# Shaping a minibinder for a Serratia ribonuclease domain

Our target is a ribonuclease domain-containing protein from Serratia.

Target sequence: MPPKEMKELHKTVDNIKLNRPAYARDGIEFENSYRISPNSQRLDTGSGPYREWTVKTPGVGNRGTRRIVVDKATGKAYYSHDHYDSFIEIDLSGWK

Starting binder: GDKKIRKKIKKFAKVAKKLVKKSKLPKDQKEKLNNMIGLVNHKLKTGASLKTVQDAAEDTLAVMVFYGVISNKQDKKIKKKFGIN

In silico complex, binder last:
């Protein structure tokens, strides 16, 4: 991941840990459904609730498509670069 | 102000739907964009705040840019034309 993009990812991780929204929609419930992600593996539908957070896309004049979604039941976090079409699990436990 | 911008966003939803229909995107990507456009229309119909409607429209545009339906330049022009900020 390029340095600018990694920096923005770290900022959002910090915001999550501090419960510090950078965008109006940060920390709101994420709908884990086929409607939002029709072409992807959904996150565990038996878990949640899930909360969404924005990762800034450098050089874009809007919120872009990059998000972190946090499972409140487990504390697990998931990164999506493509507005919830795909997710990779990320580790928040090493962040203060 | 609000009524005027809401009318513009309603027109945006119609334009976005046409752009998606004409695109060469896979079925699943078209379905996603159509769902997002549907959400914009739903928020307009149910009287959601202007900011909420604008955020939904902006997210739709962001995905359209990401999928290559429109360029970054087109995104800027559409936002200005339809009052999406």
């Amino acid at each position: 991941m390029p340095p600018k993009e990694m920096k923005e990812l770290h900022k959002t991780v910090d915001n999550i840990k501090l419960n510090r929204p950078a965008y109006a929609r940060d920390g709101i419930e994420f709908e884990n459904s086929y409607r939002i992600s029709p072409n992807s593996q959904r996150l565990d539908t038996g878990s949640g609730p899930y909360r969404e957070w924005t990762v800034k896309t450098p050089g874009v004049g809007n919120r872009g498509t990059r998000r972190i979604v946090v499972d409140k039941a487990t504390g697990k976090a998931y990164y999506s670069h493509d507005h919830y079409d795909s997710f990779i699990e990320i580790d928040l436990s090493g962040w203060k | 102000g609000d009524k005027k911008i809401r009318k513009k966003i309603k027109k945006f939803a119609k334009v976005a739907k046409k752009l998606v229909k004409k695109s060469k995107l896979p079925k699943d990507q078209k379905e996603k964009l159509n769902n997002m456009i549907g959400l914009v229309n739903h928020k307009l119909k149910t009287g959601a705040s202007l900011k909420t409607v604008q955020d939904a429209a902006e997210d739709t545009l962001a995905v359209m840019v990401f999928y290559g339906v429109i360029s970054n330049k087109q995104d800027k022009k559409i936002k200005k034309k339809f009052g999406i900020n």

Every structure and outcome here is a computed prediction, untested by experiment.

## Around the target's Ile36 and Asn62

We begin with N35F, in the binder's second helix, where Asn35 only grazes the target's Arg35. Relative to the starting design, the mutant is predicted to bind better. Phe35 rests against the target's Ile36, so nonpolar contact probably helps. We keep it in the parent, the best design so far, on which each step builds.

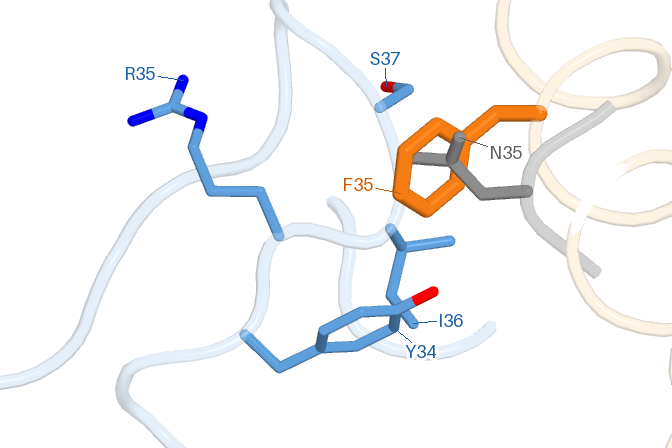
N35F beside target residues Tyr34 to Ser37, with the old side chain gray, the new one orange and the target blue. In every panel, a dashed line is a polar contact in that particular model; some don't hold up in repeat predictions, and the text doesn't count them.

Next is D75M, in the fourth helix, where Asp75 hydrogen-bonds to the target's Asn62. The mutation renders the modelled binder far less sticky. Methionine lies against the target's Gly61 and Asn62, but that contact apparently cannot replace the hydrogen bond.

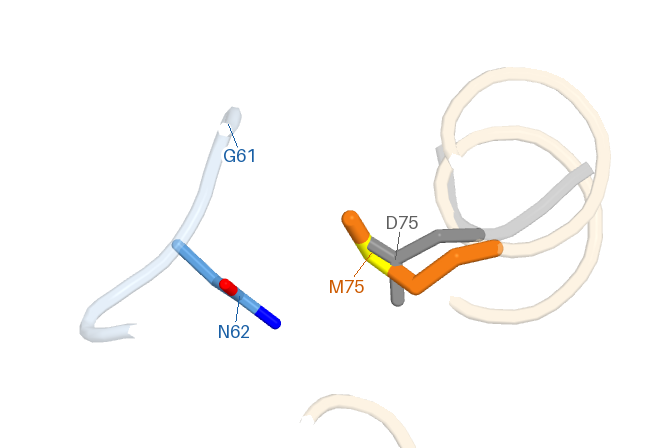
D75M beside the target's Gly61 and Asn62.

In F35M/M36Y/D75L, we replace Phe35 and Met36, both against the target's Ile36, along with Asp75, the partner of its Asn62. This combination is expected to worsen binding greatly. No reliable complex emerges to explain why, though the previous step makes losing Asp75 a suspect.

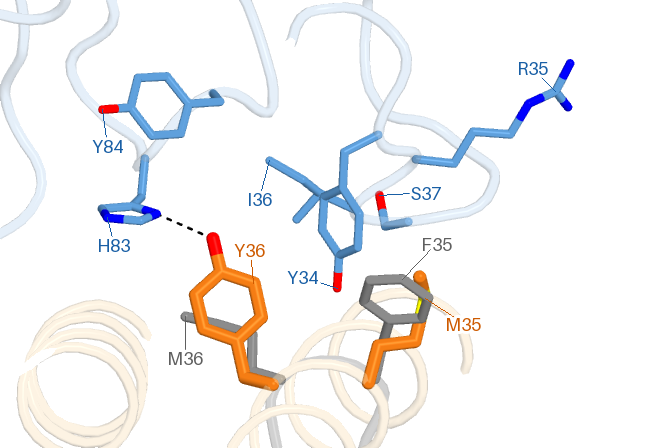
F35M/M36Y near target residues Tyr34 to Ser37, His83 and Tyr84.

## The target's loop around Asp82

Now take K32T/F66Y/N72Y. The binder's Lys32 forms a salt bridge with the target's Asp85 and bonds to its backbone at Asp82 and His83. Our Phe66 covers the target's Thr65, His81 and Asp82, while our Asn72 bonds to its Gly59 backbone. The predicted verdict: a large setback. The binder cannot be placed with confidence, and we cannot apportion blame.

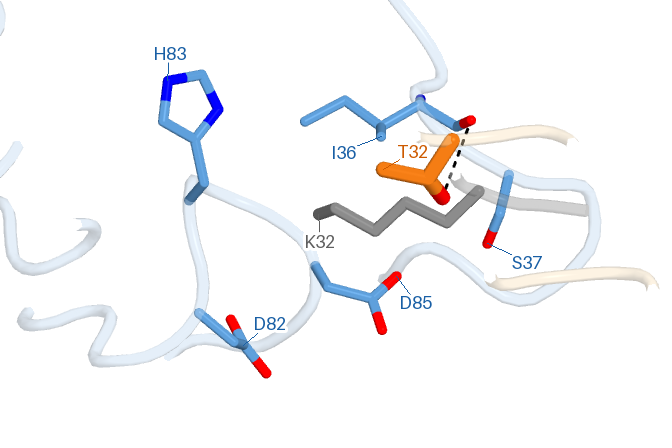
K32T among the target's Ile36, Ser37, Asp82, His83 and Asp85.

F66K changes only that third-helix ring, lying on the target's Thr65, His81 and Asp82. Relative to the parent, it is predicted to bind far worse. Lysine still reaches Thr65 and Asp82 but loses His81. Despite the nearby acid, this patch seems to prefer a broad nonpolar face to a flexible positive charge.

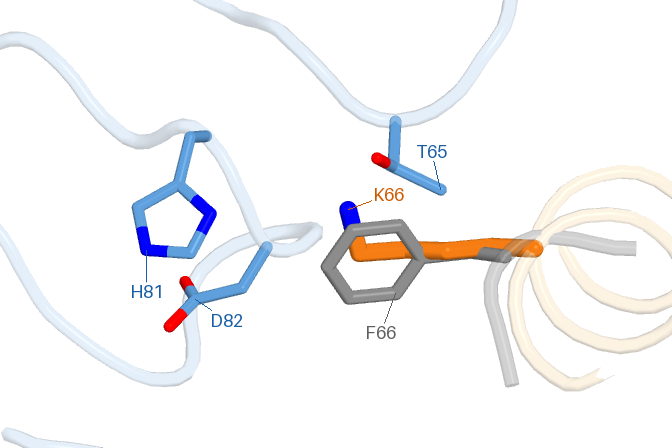
F66K against the target's Thr65, His81 and Asp82.

## The target's loop from Gly59 to Asn62

With N72K, we replace the binder amide that bonds to the target's Gly59 backbone. The binder comes out much less sticky in the prediction. Lysine merely brushes the target's Gly59 and Val60, suggesting that the lost hydrogen bond helps hold this parent in place.

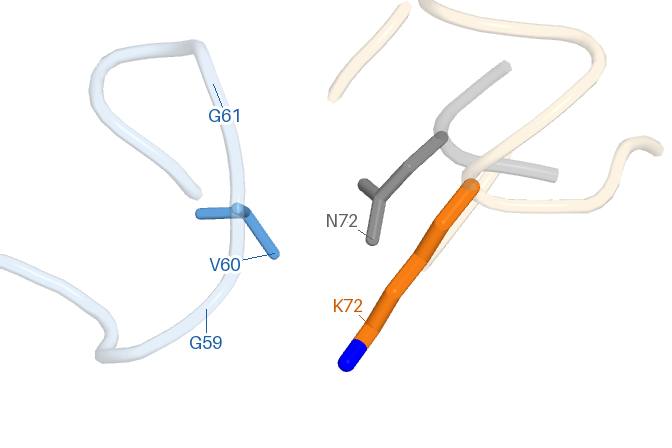
N72K beside the target's Gly59, Val60 and Gly61.

Consider V65E, at a third-helix valine that scarcely reaches the target's Asn62. It is expected to worsen binding. Glutamate makes only glancing contact with the target's Val60 and Asn62, perhaps bringing a charge to the interface without a partner to repay it.

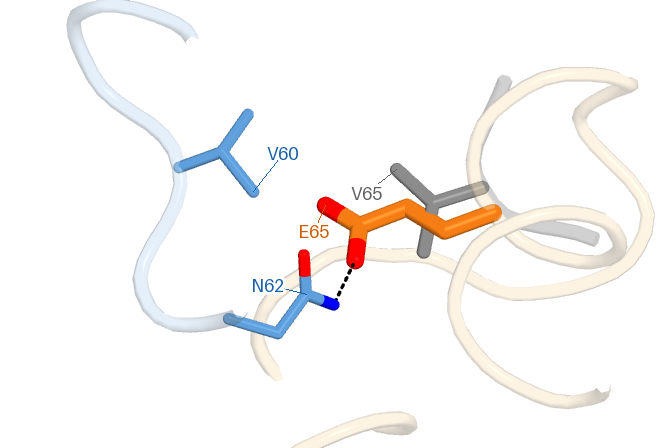
V65E near the target's Val60 and Asn62.

V65Q replaces the same valine, with its faint contact to the target's Asn62. The computed result: an improvement, which we carry forward. Glutamine leans on the target's Val60 and hydrogen-bonds to its Asn62. Elsewhere, our Asn72 gains a bond to the target's Gly61 backbone, and our Asp28 backbone to its Asn39. Glutamine has glutamate's reach but is neutral and can donate hydrogen bonds, which may explain the difference.

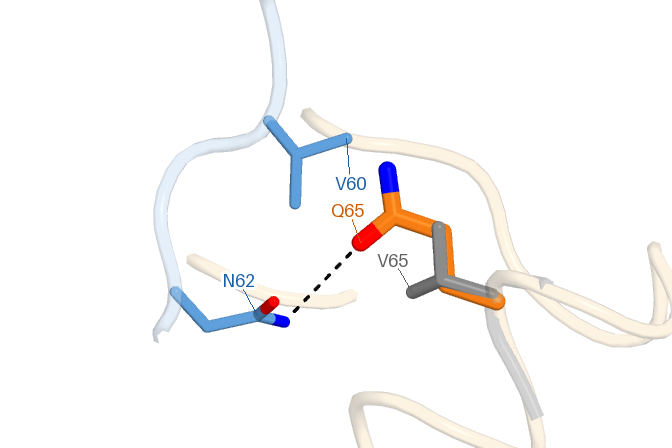
V65Q near the target's Val60 and Asn62.

## The target's arginines and His83

D59E lengthens a third-helix acid that pairs with the target's Arg63 and Arg67. Compared with the parent, predicted binding is about the same. Glutamate pairs with the target's Arg25, Arg35 and Arg63 and bonds to its His83, while our Asp28 and Glu58 lose contacts. Gains and losses may cancel, and we retain Asp59.

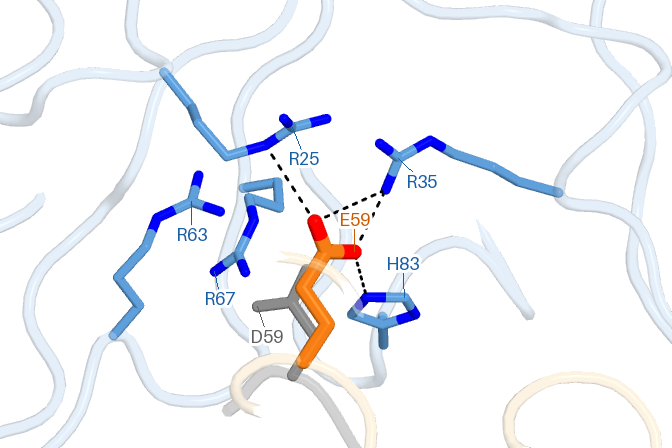
D59E among the target's Arg25, Arg35, Arg63, Arg67 and His83.

One turn along, V63Y replaces a valine resting on the target's His83. This leaves the modelled binder far less sticky. There is no dependable arrangement to inspect, but tyrosine may simply be too large for the space.

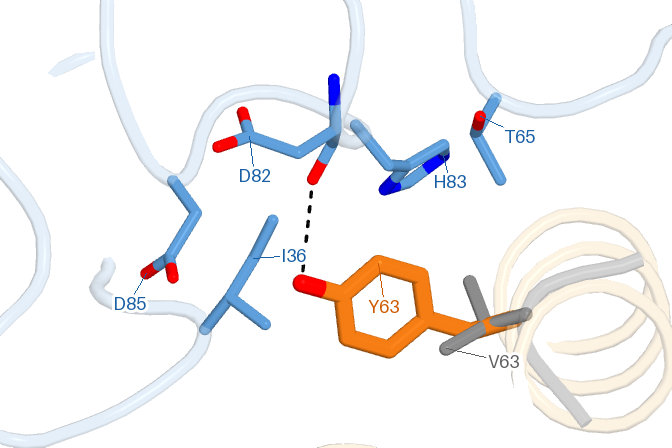
V63Y near the target's Ile36, Thr65, Asp82, His83 and Asp85.

## The target's Asn62 and neighboring loops

D75E lengthens the binder acid that bonds to the target's Asn62. It is expected to weaken binding sharply. That bond survives, but our Asn72 loses its bonds to the target's backbone at Gly59 and Gly61. The extra carbon plausibly shifts the helix against the loop, so even a conservative mutation can be costly.

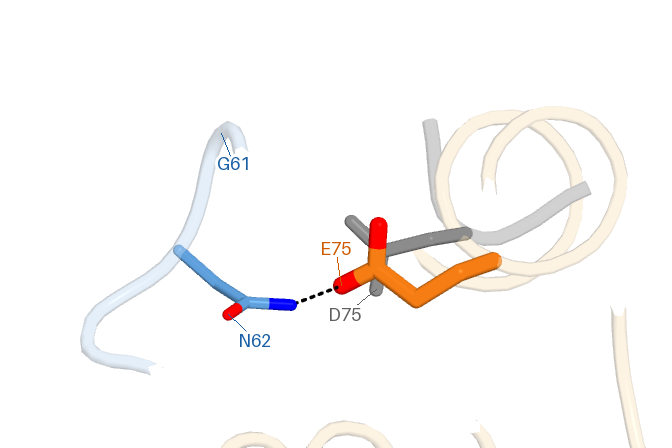
D75E beside the target's Gly61 and Asn62.

D59Q/Q65N/F66R alters the binder's acid facing target Arg63 and Arg67, its amide at target Val60 and Asn62, and its ring over target Thr65, His81 and Asp82. In sum, a major predicted setback. No trustworthy placement results; losing the charge, the reach or the ring could each contribute.

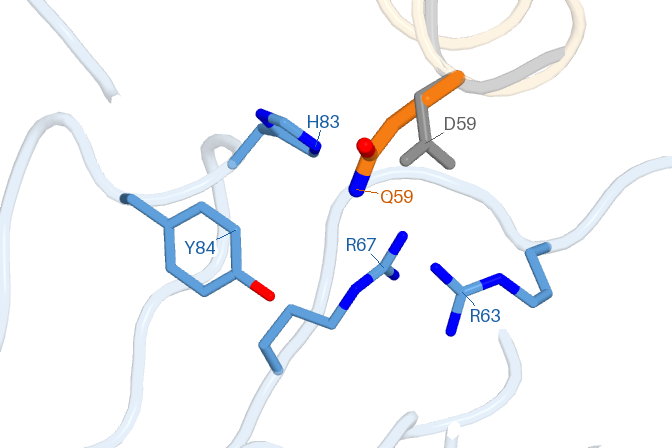
D59Q, with the variant laid onto the parent's pose, near the target's Arg63, Arg67, His83 and Tyr84.

In K32G/E58Y/F66A, we change Lys32, which holds the target's His83 and Asp85, Glu58, which touches its Asn62, and again the ring beside its Thr65. Relative to the parent, this is predicted to bind far worse. The new contacts are uncertain. Stripping back the lysine and the ring could be responsible, and glycine may also loosen the helix.

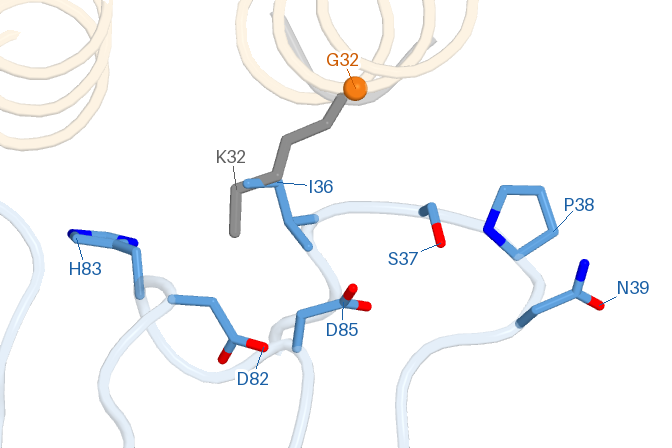
K32G near target residues Ile36 to Asn39, Asp82, His83 and Asp85.

## The target's Tyr34 to Pro38 stretch

F35V shrinks the binder ring now lying across the target's Arg35, Ile36 and Pro38. It renders the modelled binder about as sticky as before. Valine keeps the Arg35 and Pro38 contacts, and our Lys32 gains a bond to the target's Ile36 backbone. A smaller nonpolar group apparently suffices, though the parent keeps Phe35.

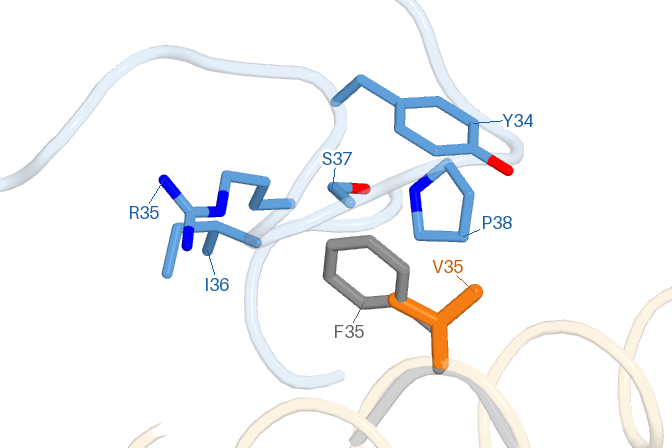
F35V beside target residues Tyr34 to Pro38.

Consider F35Q/N72M/D75L, which changes that same ring, plus the binder residues bonding to the target's Gly59, Gly61 and Asn62. Predicted binding falls steeply. Gln35 meets the target's Tyr34, while Met72 and Leu75 hardly reach its loop, and our Gln65 and Lys79 lose their bonds there too. The loss of this polar network is a likely cause, although no mutation is isolated.

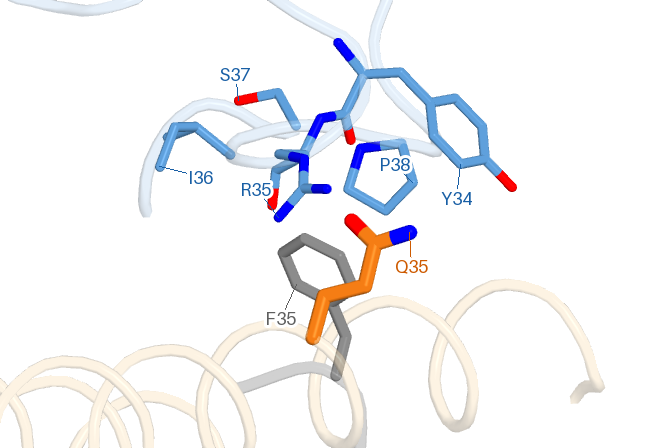
F35Q beside target residues Tyr34 to Pro38.

## Around the target's Gly64 and Arg25

Now we try D28H/L39K/A62L. In the parent, Asp28 bonds through its backbone to the target's Asn39, Leu39 skims the target's Arg35, and Ala62 sits on the target's Gly64. The predicted verdict: an improvement, and all three mutations join the parent.

His28 and Lys39 make little contact, but Leu62 spreads over the target's Asn62, Arg63 and Gly64. Our Asp59 leaves the target's Arg63 and Arg67 for its Arg25, joined by our Glu58, and our Glu31 bonds to its Asn39. Fuller packing is a plausible reason, but the credit belongs to the set.

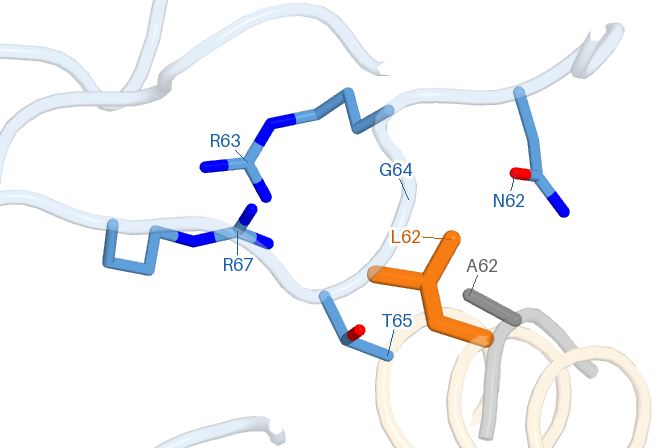
A62L against target residues Asn62 to Thr65 and Arg67.

E58H/L62A/F66Y changes the acid paired with the target's Arg25, the leucine on its Asn62 to Gly64, and the ring on its Thr65 and Asp82. Against the parent, it is predicted to bind much worse. His58 touches the target's Asn62, Ala62 reaches only its Gly64, and Tyr66 adds a hydrogen bond to its His81. Our Asp59 and Asn72 regain earlier partners, apparently without offsetting the lost packing and salt bridge. Tyrosine's own effect remains unknown.

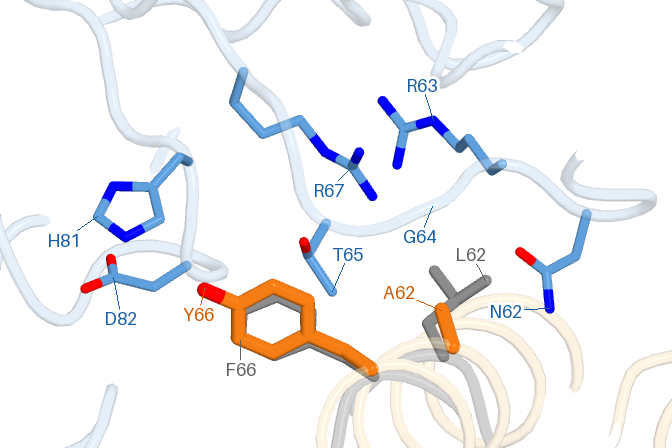
L62A/F66Y near target residues Asn62 to Thr65, Arg67, His81 and Asp82.

D59V replaces the binder acid that now pairs with the target's Arg25 and touches its His83. In the prediction, the binder becomes far less sticky. Valine keeps the His83 contact but cannot form a salt bridge, and our Glu31 and Phe35 lose contacts even as our His28 gains some. Since glutamate is tolerated in an earlier parent, negative charge seems to be what matters. Asp59 stays.

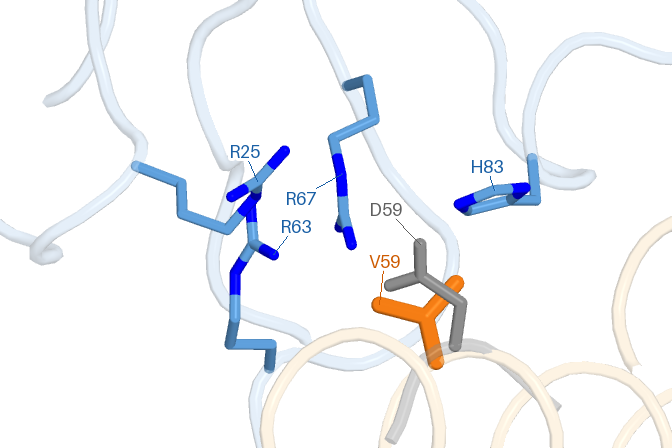
D59V among the target's Arg25, Arg63, Arg67 and His83.

## The whole interface

The best design carries D28H/N35F/L39K/A62L/V65Q. It forms a confidently modelled interface and is predicted to bind far better than the start.

Final binder: GDKKIRKKIKKFAKVAKKLVKKSKLPKHQKEKLNFMIGKVNHKLKTGASLKTVQDAAEDTLLVMQFYGVISNKQDKKIKKKFGIN

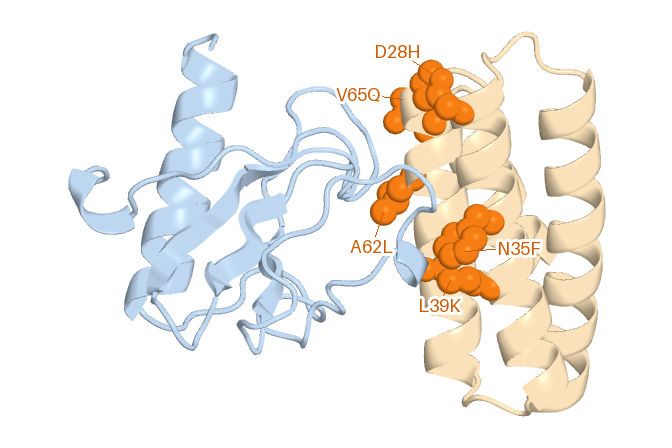
The final complex, with the target pale blue, the binder pale orange and the side chains changed from the start as orange spheres.

So what does this target want? The predictions favor well-sized nonpolar side chains on the binder: phenylalanine or valine at 35 beside the target's Arg35 and Pro38, valine at 63 against its His83, and phenylalanine at 66 over its Thr65 and Asp82. Leucine at binder position 62 also looks useful, though it is never tested alone.

They favor complementary charges too: an acid at binder position 59, alongside Asp55 and Glu58, facing the target's Arg25. Our Lys32 pairs with the target's Asp85, although it is only ever mutated in combination. Along the target's Gly59 to Asn62 loop, they favor precisely placed polar groups on the binder: Gln65, Asp75 and Asn72, though of these only Asp75 shows a clear hydrogen bond in the final complex.

On the binder, the predictions argue against a charge at 65, lysine at 66 or 72, a bulky ring at 63, removing the acid at 59, and making residue 75 longer or nonpolar.